# Designing an antibody Fv against a DUF2147 domain-containing protein

The target was a DUF2147 domain-containing protein from Hyphomicrobiales: MTTTLSMGAGRTGLAALAALLILGAGPASADPAGQWTTPKARVKISDCGGGLCATVIALNEPNDADGQPKVDRNNPDKAKQNRPIIGLSILTGMKPSGDQWLGRIYNPEDGRTYKAYVTEQGGALKVQGCALGGLVCKTQVWKRG

The starting Fv, with VH and VL each numbered sequentially, was: VH: QVQLQQSGADLVRPGASVKLSCTASGFTFTSYSMHWVKQRPEQGLEWIGRIRPSSGATKYAPKFQDKATLTADTSSNTAYLQLSSLTSEDTAVYYCGRESRAISWGQGTTLTVSS VL: DIVMTQSQKLMSTSVGDRVSITCKASQIILLLVAWYQQKPGQSPKPLIYLASSRDTGVPDRFTGSGSGTDFTLTINNVQSDDLADYFCLQEFDDPLTFGAGTKLELK

Here is the predicted structure of the unmutated complex.
């Protein structure tokens, strides 16, 4: 009988989730094109060859400890290790799939490429990179702007 | 080969409306944004707006918000620019363009608005 | 609106010369500049995207540089086929805006 009062709080939480779902379920998979701030960079999502790509347009720390522009030094392809991080497409091949966008995300810190699941929620872009068929995932939140 | 074939030259009266077309081939039409620009002989290039054919989402330059309407027909791979309430200021060459890393333009359509 | 200023409307040159065409943005636009070539009666053709990346098929003698507000298109070893109008375009913010153009002609 006292536990019936706690159901009101659960309904308030469900109402908040319903409001988020309404926003997240906006007209079609929301277009992720545009500029986004990531934890370490600013990127632009735009068309780049049969899908959307996210290209690094600025870095919070653009230079290494020696004062040189950061390069893709951890890339497994030796020929790519001297390419600048600024101008690099880290998210590629994004295509709509249901209420998400699916593509590939490259992490210059470990030199590895992951399957990417991208969803827009309330002016934020949730970017999830997954390995092992989706069993191990890491998520970043990118803010528009 | 990526191709954008634009409709032919058009001569229209002031106050009328016109619908210019841009038919795409050689790529997946729904995977790219399509842009429209206006070029007058001594005015340079002005961006009108863009459309994403997969969703129909549009964005317009404020100057063209009440002048231009962008649509796309995914069954015919054709983007359209409709211009309303035509005046002599609308006399121009109009280009459509496919956005990839760069924007690649069609051959242009000359519109002449003459009384 | 971001204003893209090409201060030189006309530049005279000779075949074999090195020419630099400049474009200045009214605000910081990072590397989000493209360059276009247009010959009379033709549509603009893309040369450079992301300030310095050449579009497919563009000869190496075309180079783009700059970041922030100041951008340069450099044409090394000018050929007669390079005589055209050149426009910058900013893709940083809507509305997209073009420079007024620089015409390159023979002396």
């Amino acid at each position: 009988m006292t536990t019936t009062l706690s159901m009101g709080a659960g309904r308030t939480g469900l109402a908040a989730l319903a409001a988020l779902l309404i926003l997240g379920a906006g007209p079609a998979s929301a277009d992720p094109a545009g500029q986004w701030t990531t934890p370490k960079a600013r990127v632009k999502i735009s068309d780049c060859g049969g899908g959307l790509c996210a290209t690094v347009i600025a870095l919070n720390e653009p230079n290494d400890a020696d004062g040189q522009p950061k390069v893709d030094r951890n890339n497994p392809d030796k020929a790519k290790q001297n390419r600048p991080i600024i101008g690099l497409s880290i998210l590629t091949g994004m295509k709509p799939s249901g209420d998400q966008w699916l593509g590939r995300i490259y992490n210059p810190e470990d030199g590895r490429t992951y399957k990417a699941y991208v969803t827009e929620q309330g002016g934020a872009l949730k970017v999830q990179g997954c390995a092992l068929g989706g069993l191990v995932c890491k998520t970043q939140v990118w803010k528009r702007g | 080969q990526v191709q954008l074939q634009q409709s032919g030259a058009d001569l229209v009266r002031p106050g009328a409306s016109v619908k210019l077309s841009c038919t795409a081939s050689g790529f997946t039409f729904t995977s790219y944004s399509m842009h429209w620009v206006k070029q007058r002989p001594e005015q340079g290039l002005e961006w009108i707006g863009r459309i994403r054919p997969s969703s129909g989402a549009t964005k317009y330059a404020p100057k063209f918000q009440d002048k231009a309407t962008l649509t796309a027909d995914t069954s015919s791979n054709t983007a359209y620019l409709q211009l309303s309430s035509l005046t002599s200021e609308d006399t121009a060459v109009y280009y459509c363009g496919r956005e990839s890393r760069a924007i690649s333009w069609g051959q242009g359509t000359t519109l002449t608005v003459s009384s | 609106d971001i204003v893209m200023t090409q201060s030189q409307k006309l530049m005279s040159t000779s075949v074999g010369d090195r020419v630099s065409i400049t474009c200045k943005a009214s605000q910081i636009i990072l590397l989000l500049v493209a360059w276009y070539q247009q010959k009379p009666g033709q549509s603009p053709k893309p040369l450079i995207y992301l300030a310095s990346s050449r579009d497919t098929g563009v000869p190496d003698r075309f180079t783009g540089s700059g970041s922030g507000t100041d951008f340069t298109l450099t044409i090394n070893n000018v050929q007669s086929d390079d005589l055209a109008d050149y426009f910058c375009l900013q893709e940083f913010d809507d509305p997209l805006t073009f420079g007024a153009g620089t015409k390159l002609e023979l002396k």

All structures and binding effects described here were inferred by computation rather than observed in experiments.

## The contacts at target Gly50 and Ile57

The first mutant, VH Y32K, ranked far worse than the starting sequence. In CDR-H1, Tyr32 had rested against target Gly49 and Gly50 and hydrogen-bonded to the Gly50 backbone. The lysine mutant could not be placed reliably. Glycines leave their backbone exposed, and a flat ring probably covered it better than a flexible, charged chain could.

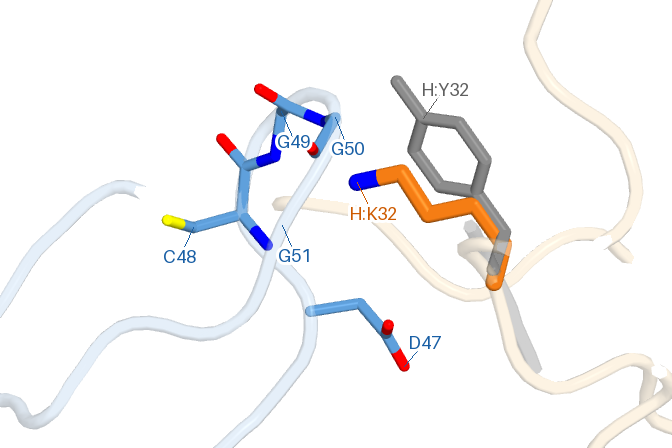
VH Y32K is overlaid on the parent pose near target Gly49 and Gly50, with the old side chain gray, the new one orange and target residues blue. In every panel, a dashed line is a polar contact in that particular model; the text goes by what most predictions agree on, which may be fewer bonds.

The calculation strongly disfavored VL L31Y. This CDR-L1 leucine had made a hydrophobic contact with target Ile57. No dependable pose emerged with tyrosine, whose bulky ring may have fitted that surface poorly.

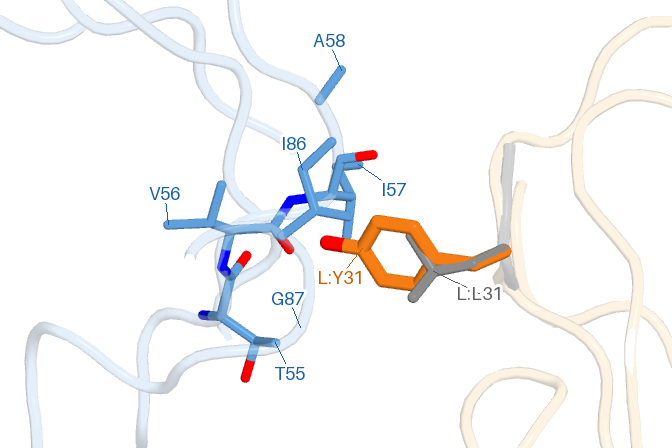
VL L31Y is overlaid on the parent pose beside target Ile57 and Ile86.

## The glutamates facing target Lys44 and Asp47

VL E91W, in CDR-L3, ranked worse than the parent sequence. Glu91 had hydrogen-bonded to target Lys44 through its backbone. Tryptophan could in principle do the same, and its placement was uncertain, so the contacts left the loss unexplained.

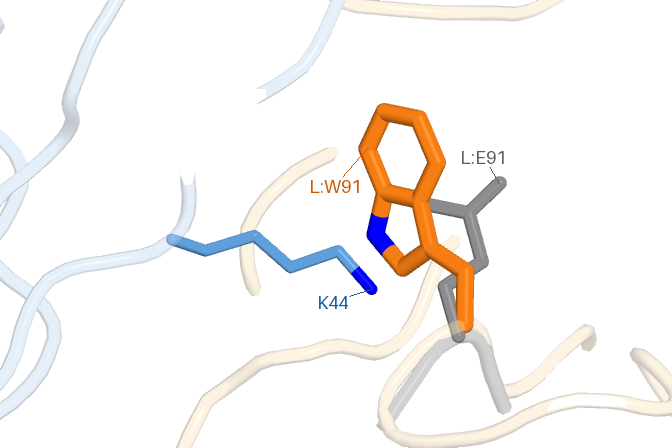
VL E91W is shown with target Lys44.

VH E99S, in CDR-H3, ranked far worse. Glu99 had sat close to target Asp47, so removing its negative charge might have been expected to ease repulsion. Yet the mutant had no trustworthy pose, and the old contact offered no reason why.

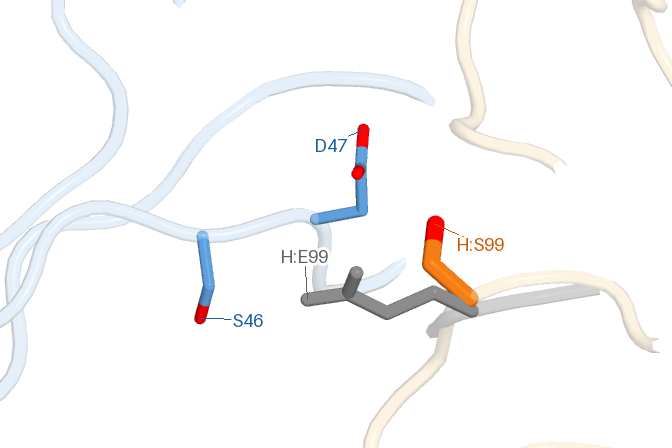
VH E99S is overlaid on the parent pose near target Ser46 and Asp47.

## The VH serines and VL leucines

Together, VH S100R and VL L32E were strongly disfavored. VH Ser100 had hydrogen-bonded to the backbone of target Gly49, while VL Leu32 had lain against target Lys44 and Ile57. The new contacts could not be established. Either arginine's bulk or a charge beside Ile57 could have been responsible.

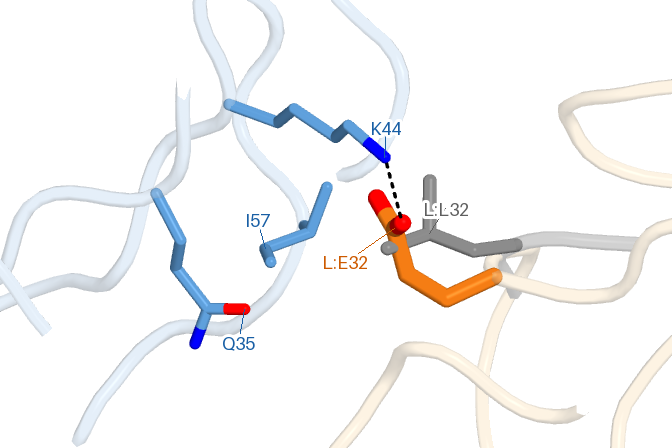
VL L32E is shown with target Gln35, Lys44 and Ile57.

VL L31R ranked far worse than the parent sequence. It put a long, charged side chain where leucine had touched target Ile57, and no convincing pose resulted. That nonpolar surface probably offered little to compensate for burying a charge.

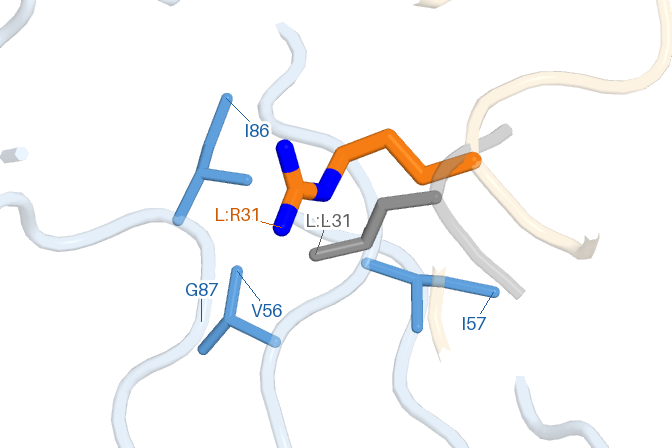
VL L31R appears beside target Ile57 and Ile86.

The mutant combining VH S33L with VL L31E was heavily disfavored. VH Ser33 had hydrogen-bonded to target Asp47 through both its backbone and its hydroxyl, a group leucine lacks. Glutamate at VL 31 would have brought a charge toward target Ile57. With the pose unresolved, neither replacement could be blamed alone.

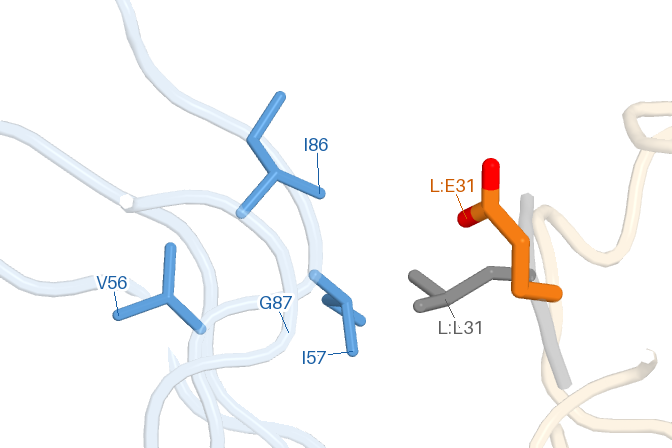
VL L31E appears beside target Ile57 and Ile86.

Pairing VH S31E with VL L50V gave a mutant that ranked far worse. VH Ser31 had only grazed target Asp47, Gly50 and Gly51, and VL Leu50, in CDR-L2, had just reached target Thr55 and Gly87. The mutant lacked a reliable pose, and such light contacts did not explain so large a drop.

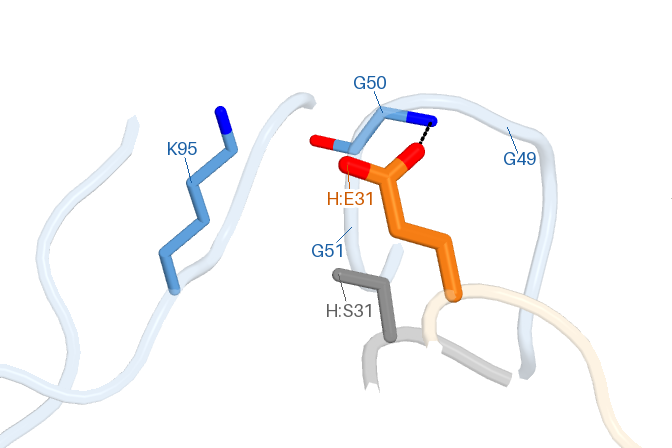
VH S31E is shown with target Gly49, Gly50, Gly51 and Lys95.

VL L31I ranked far better, and this mutant became the parent sequence. Isoleucine kept leucine's contact with target Ile57 and also reached target Ile86. The two side chains are equal in size but branch at different carbons. Given the results with tyrosine, arginine and glutamate, this patch seemed to prefer an aliphatic group of a particular shape.

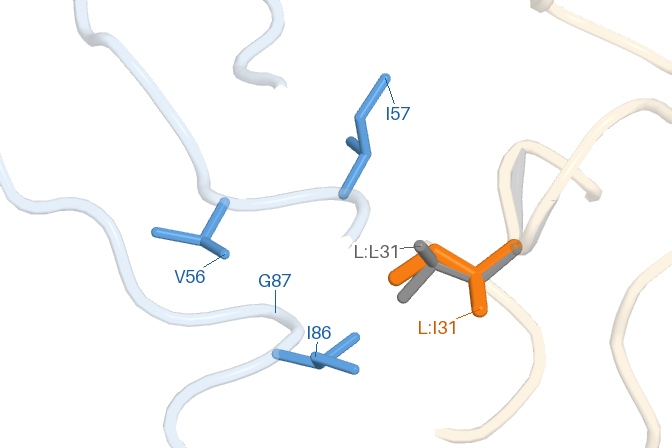
VL L31I is shown near target Ile57 and Ile86, with the old binder overlaid on the new pose.

## The VH loops around target Asp47

VH S33E ranked far worse than the new parent sequence. It exchanged serine's hydroxyl, a hydrogen-bond partner of target Asp47, for a carboxylate, and the resulting pose was uncertain. Losing that bond and adding a like charge, with nothing to compensate, plausibly caused the drop.

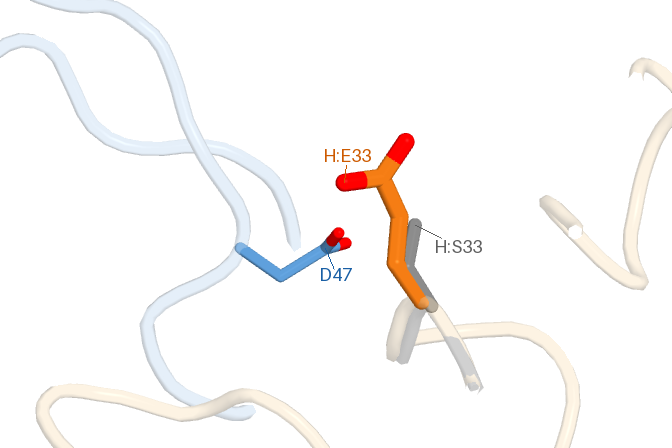
VH S33E is overlaid on the parent pose beside target Asp47.

VH E99S, now tried with VL Ile31 in place, was again strongly disfavored. Removing the charge near target Asp47 still left the binder without a dependable placement, for reasons the contacts did not reveal.

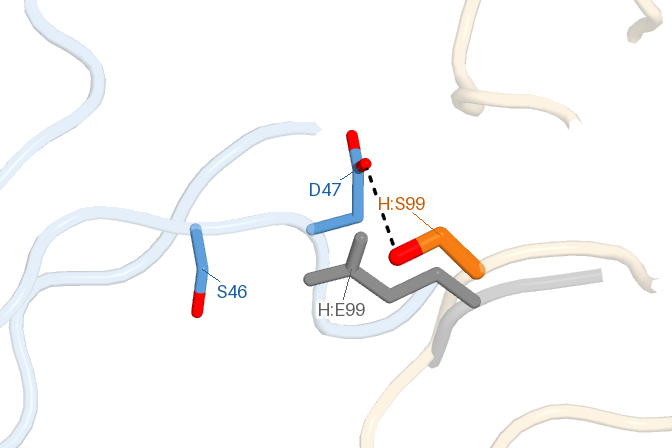
VH E99S is shown with target Ser46 and Asp47.

The combination of VH S33E and VH S100D ranked better, and both replacements were carried forward. Glu33 retained the backbone hydrogen bond to target Asp47, although its charge lay near target Asp31 and Asp47. Asp100 preserved serine's bond to the target Gly49 backbone and added packing against target Cys48. Nearby, VH Arg101 gained a backbone-to-backbone hydrogen bond with Asp47, and VH Tyr32 gained contact with target Gly50.

Because S33E alone had ranked far worse on the same parent, S100D made the difference, perhaps by seating CDR-H3 well enough to outweigh the repulsion. S100D was never tried alone, so whether Glu33 helped remained unknown.

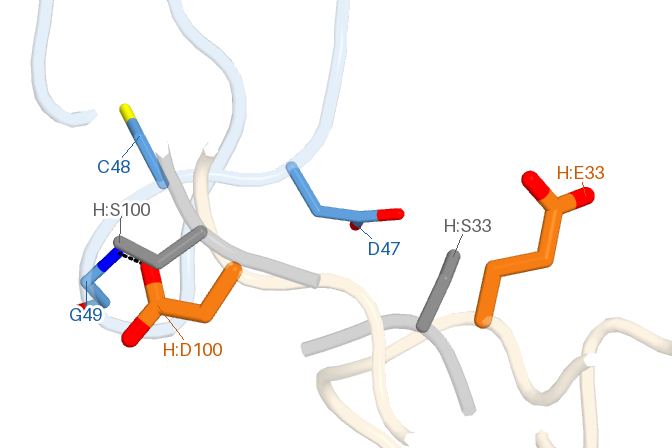
VH S100D and VH S33E appear with target Asp47, Cys48 and Gly49.

On this parent sequence, VH E99S was favored by the calculation and was kept. Where glutamate had placed a like charge near target Asp47, serine formed a hydrogen bond to it. With new acidic residues at VH 33 and 100, shedding a neighboring negative charge may have become worthwhile in a way it had not been before.

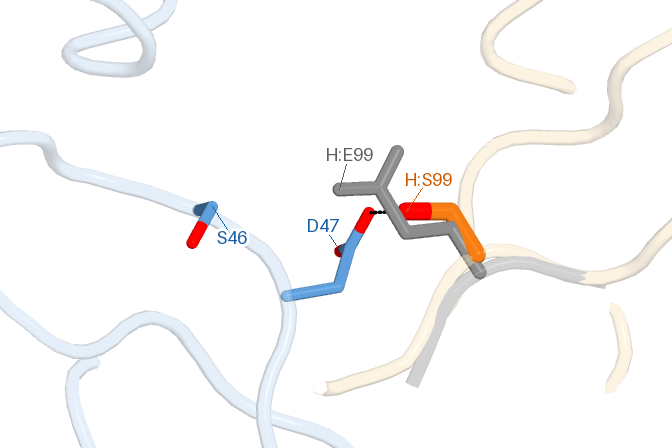
VH E99S appears beside target Ser46 and Asp47.

## The contacts at target Lys44, Asp31 and Ile86

VL E91Y ranked far worse than the parent sequence. Glu91 had still been bonded through its backbone to target Lys44, whereas tyrosine could not be positioned with confidence. As tryptophan had also been disfavored, the site may have lacked room for an aromatic ring, or benefited from an acid near the lysine.

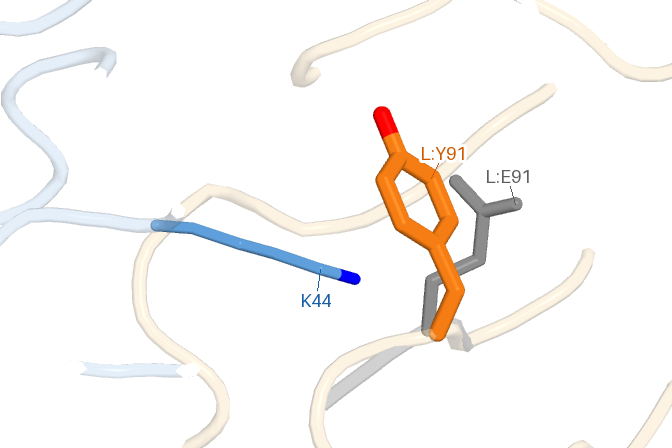
VL E91Y is overlaid on the parent pose beside target Lys44.

VH R52Y with VL I31G was strongly disfavored. In CDR-H2, Arg52 had formed salt bridges with target Asp31 and Asp47, which neutral tyrosine cannot make. Glycine left no side chain to cover target Ile57 and Ile86. No reliable pose emerged, and either loss might have accounted for the result.

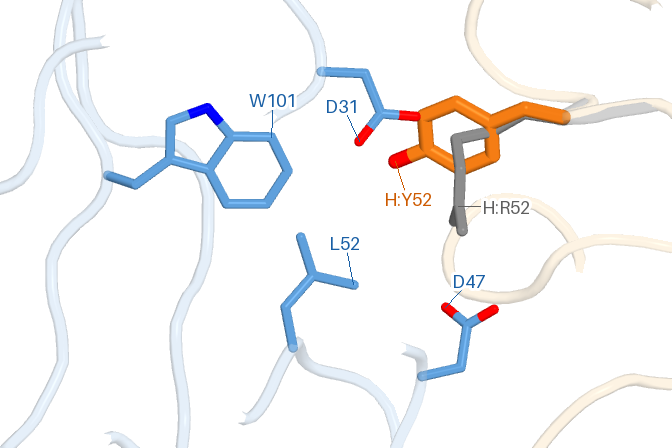
VH R52Y is overlaid on the parent pose near target Asp31, Asp47, Leu52 and Trp101.

## The whole interface

The best design carried VL L31I with VH S33E, E99S and S100D. It ranked far better than the start, and its interface was predicted with confidence.

Its sequence was: VH: QVQLQQSGADLVRPGASVKLSCTASGFTFTSYEMHWVKQRPEQGLEWIGRIRPSSGATKYAPKFQDKATLTADTSSNTAYLQLSSLTSEDTAVYYCGRSDRAISWGQGTTLTVSS VL: DIVMTQSQKLMSTSVGDRVSITCKASQIILILVAWYQQKPGQSPKPLIYLASSRDTGVPDRFTGSGSGTDFTLTINNVQSDDLADYFCLQEFDDPLTFGAGTKLELK

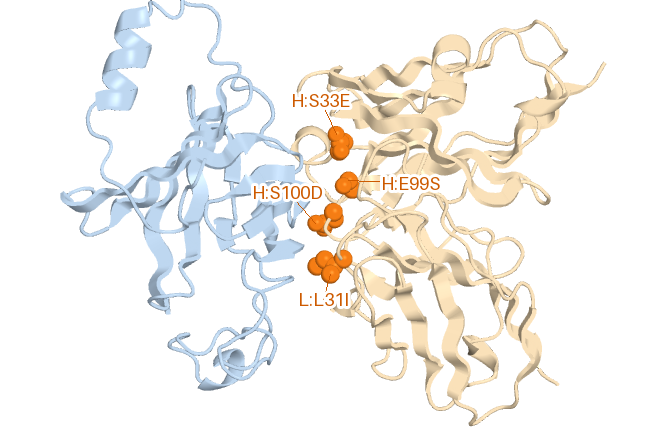
The final complex is shown with the target pale blue, the binder pale orange and side chains that differ from the start as orange spheres.

On VL, the predictions favored aliphatic side chains around target Ile57: Leu30, Leu32 and especially Ile31, which also reached target Ile86. Beside them, VL Glu91 and Phe92 made backbone hydrogen bonds to target Lys44 and Gln35, respectively.

On VH, the favored design had aromatic Tyr32 against the target's glycine loop and positively charged Arg52 bridging target Asp31 and Asp47. VH Asp100 and Arg101 followed the target backbone from Asp47 to Gly49. A small hydrogen-bonding serine at VH 99 was favored only once Glu33 and Asp100 were present.

The predictions argued against lysine at VH 32, aromatic rings at VL 91, and tyrosine or arginine at VL 31, with glutamate and glycine there tested and disfavored only in pairs. They also disfavored VH S33E or E99S in isolation, suggesting that replacements around target Asp47 are best judged in combination.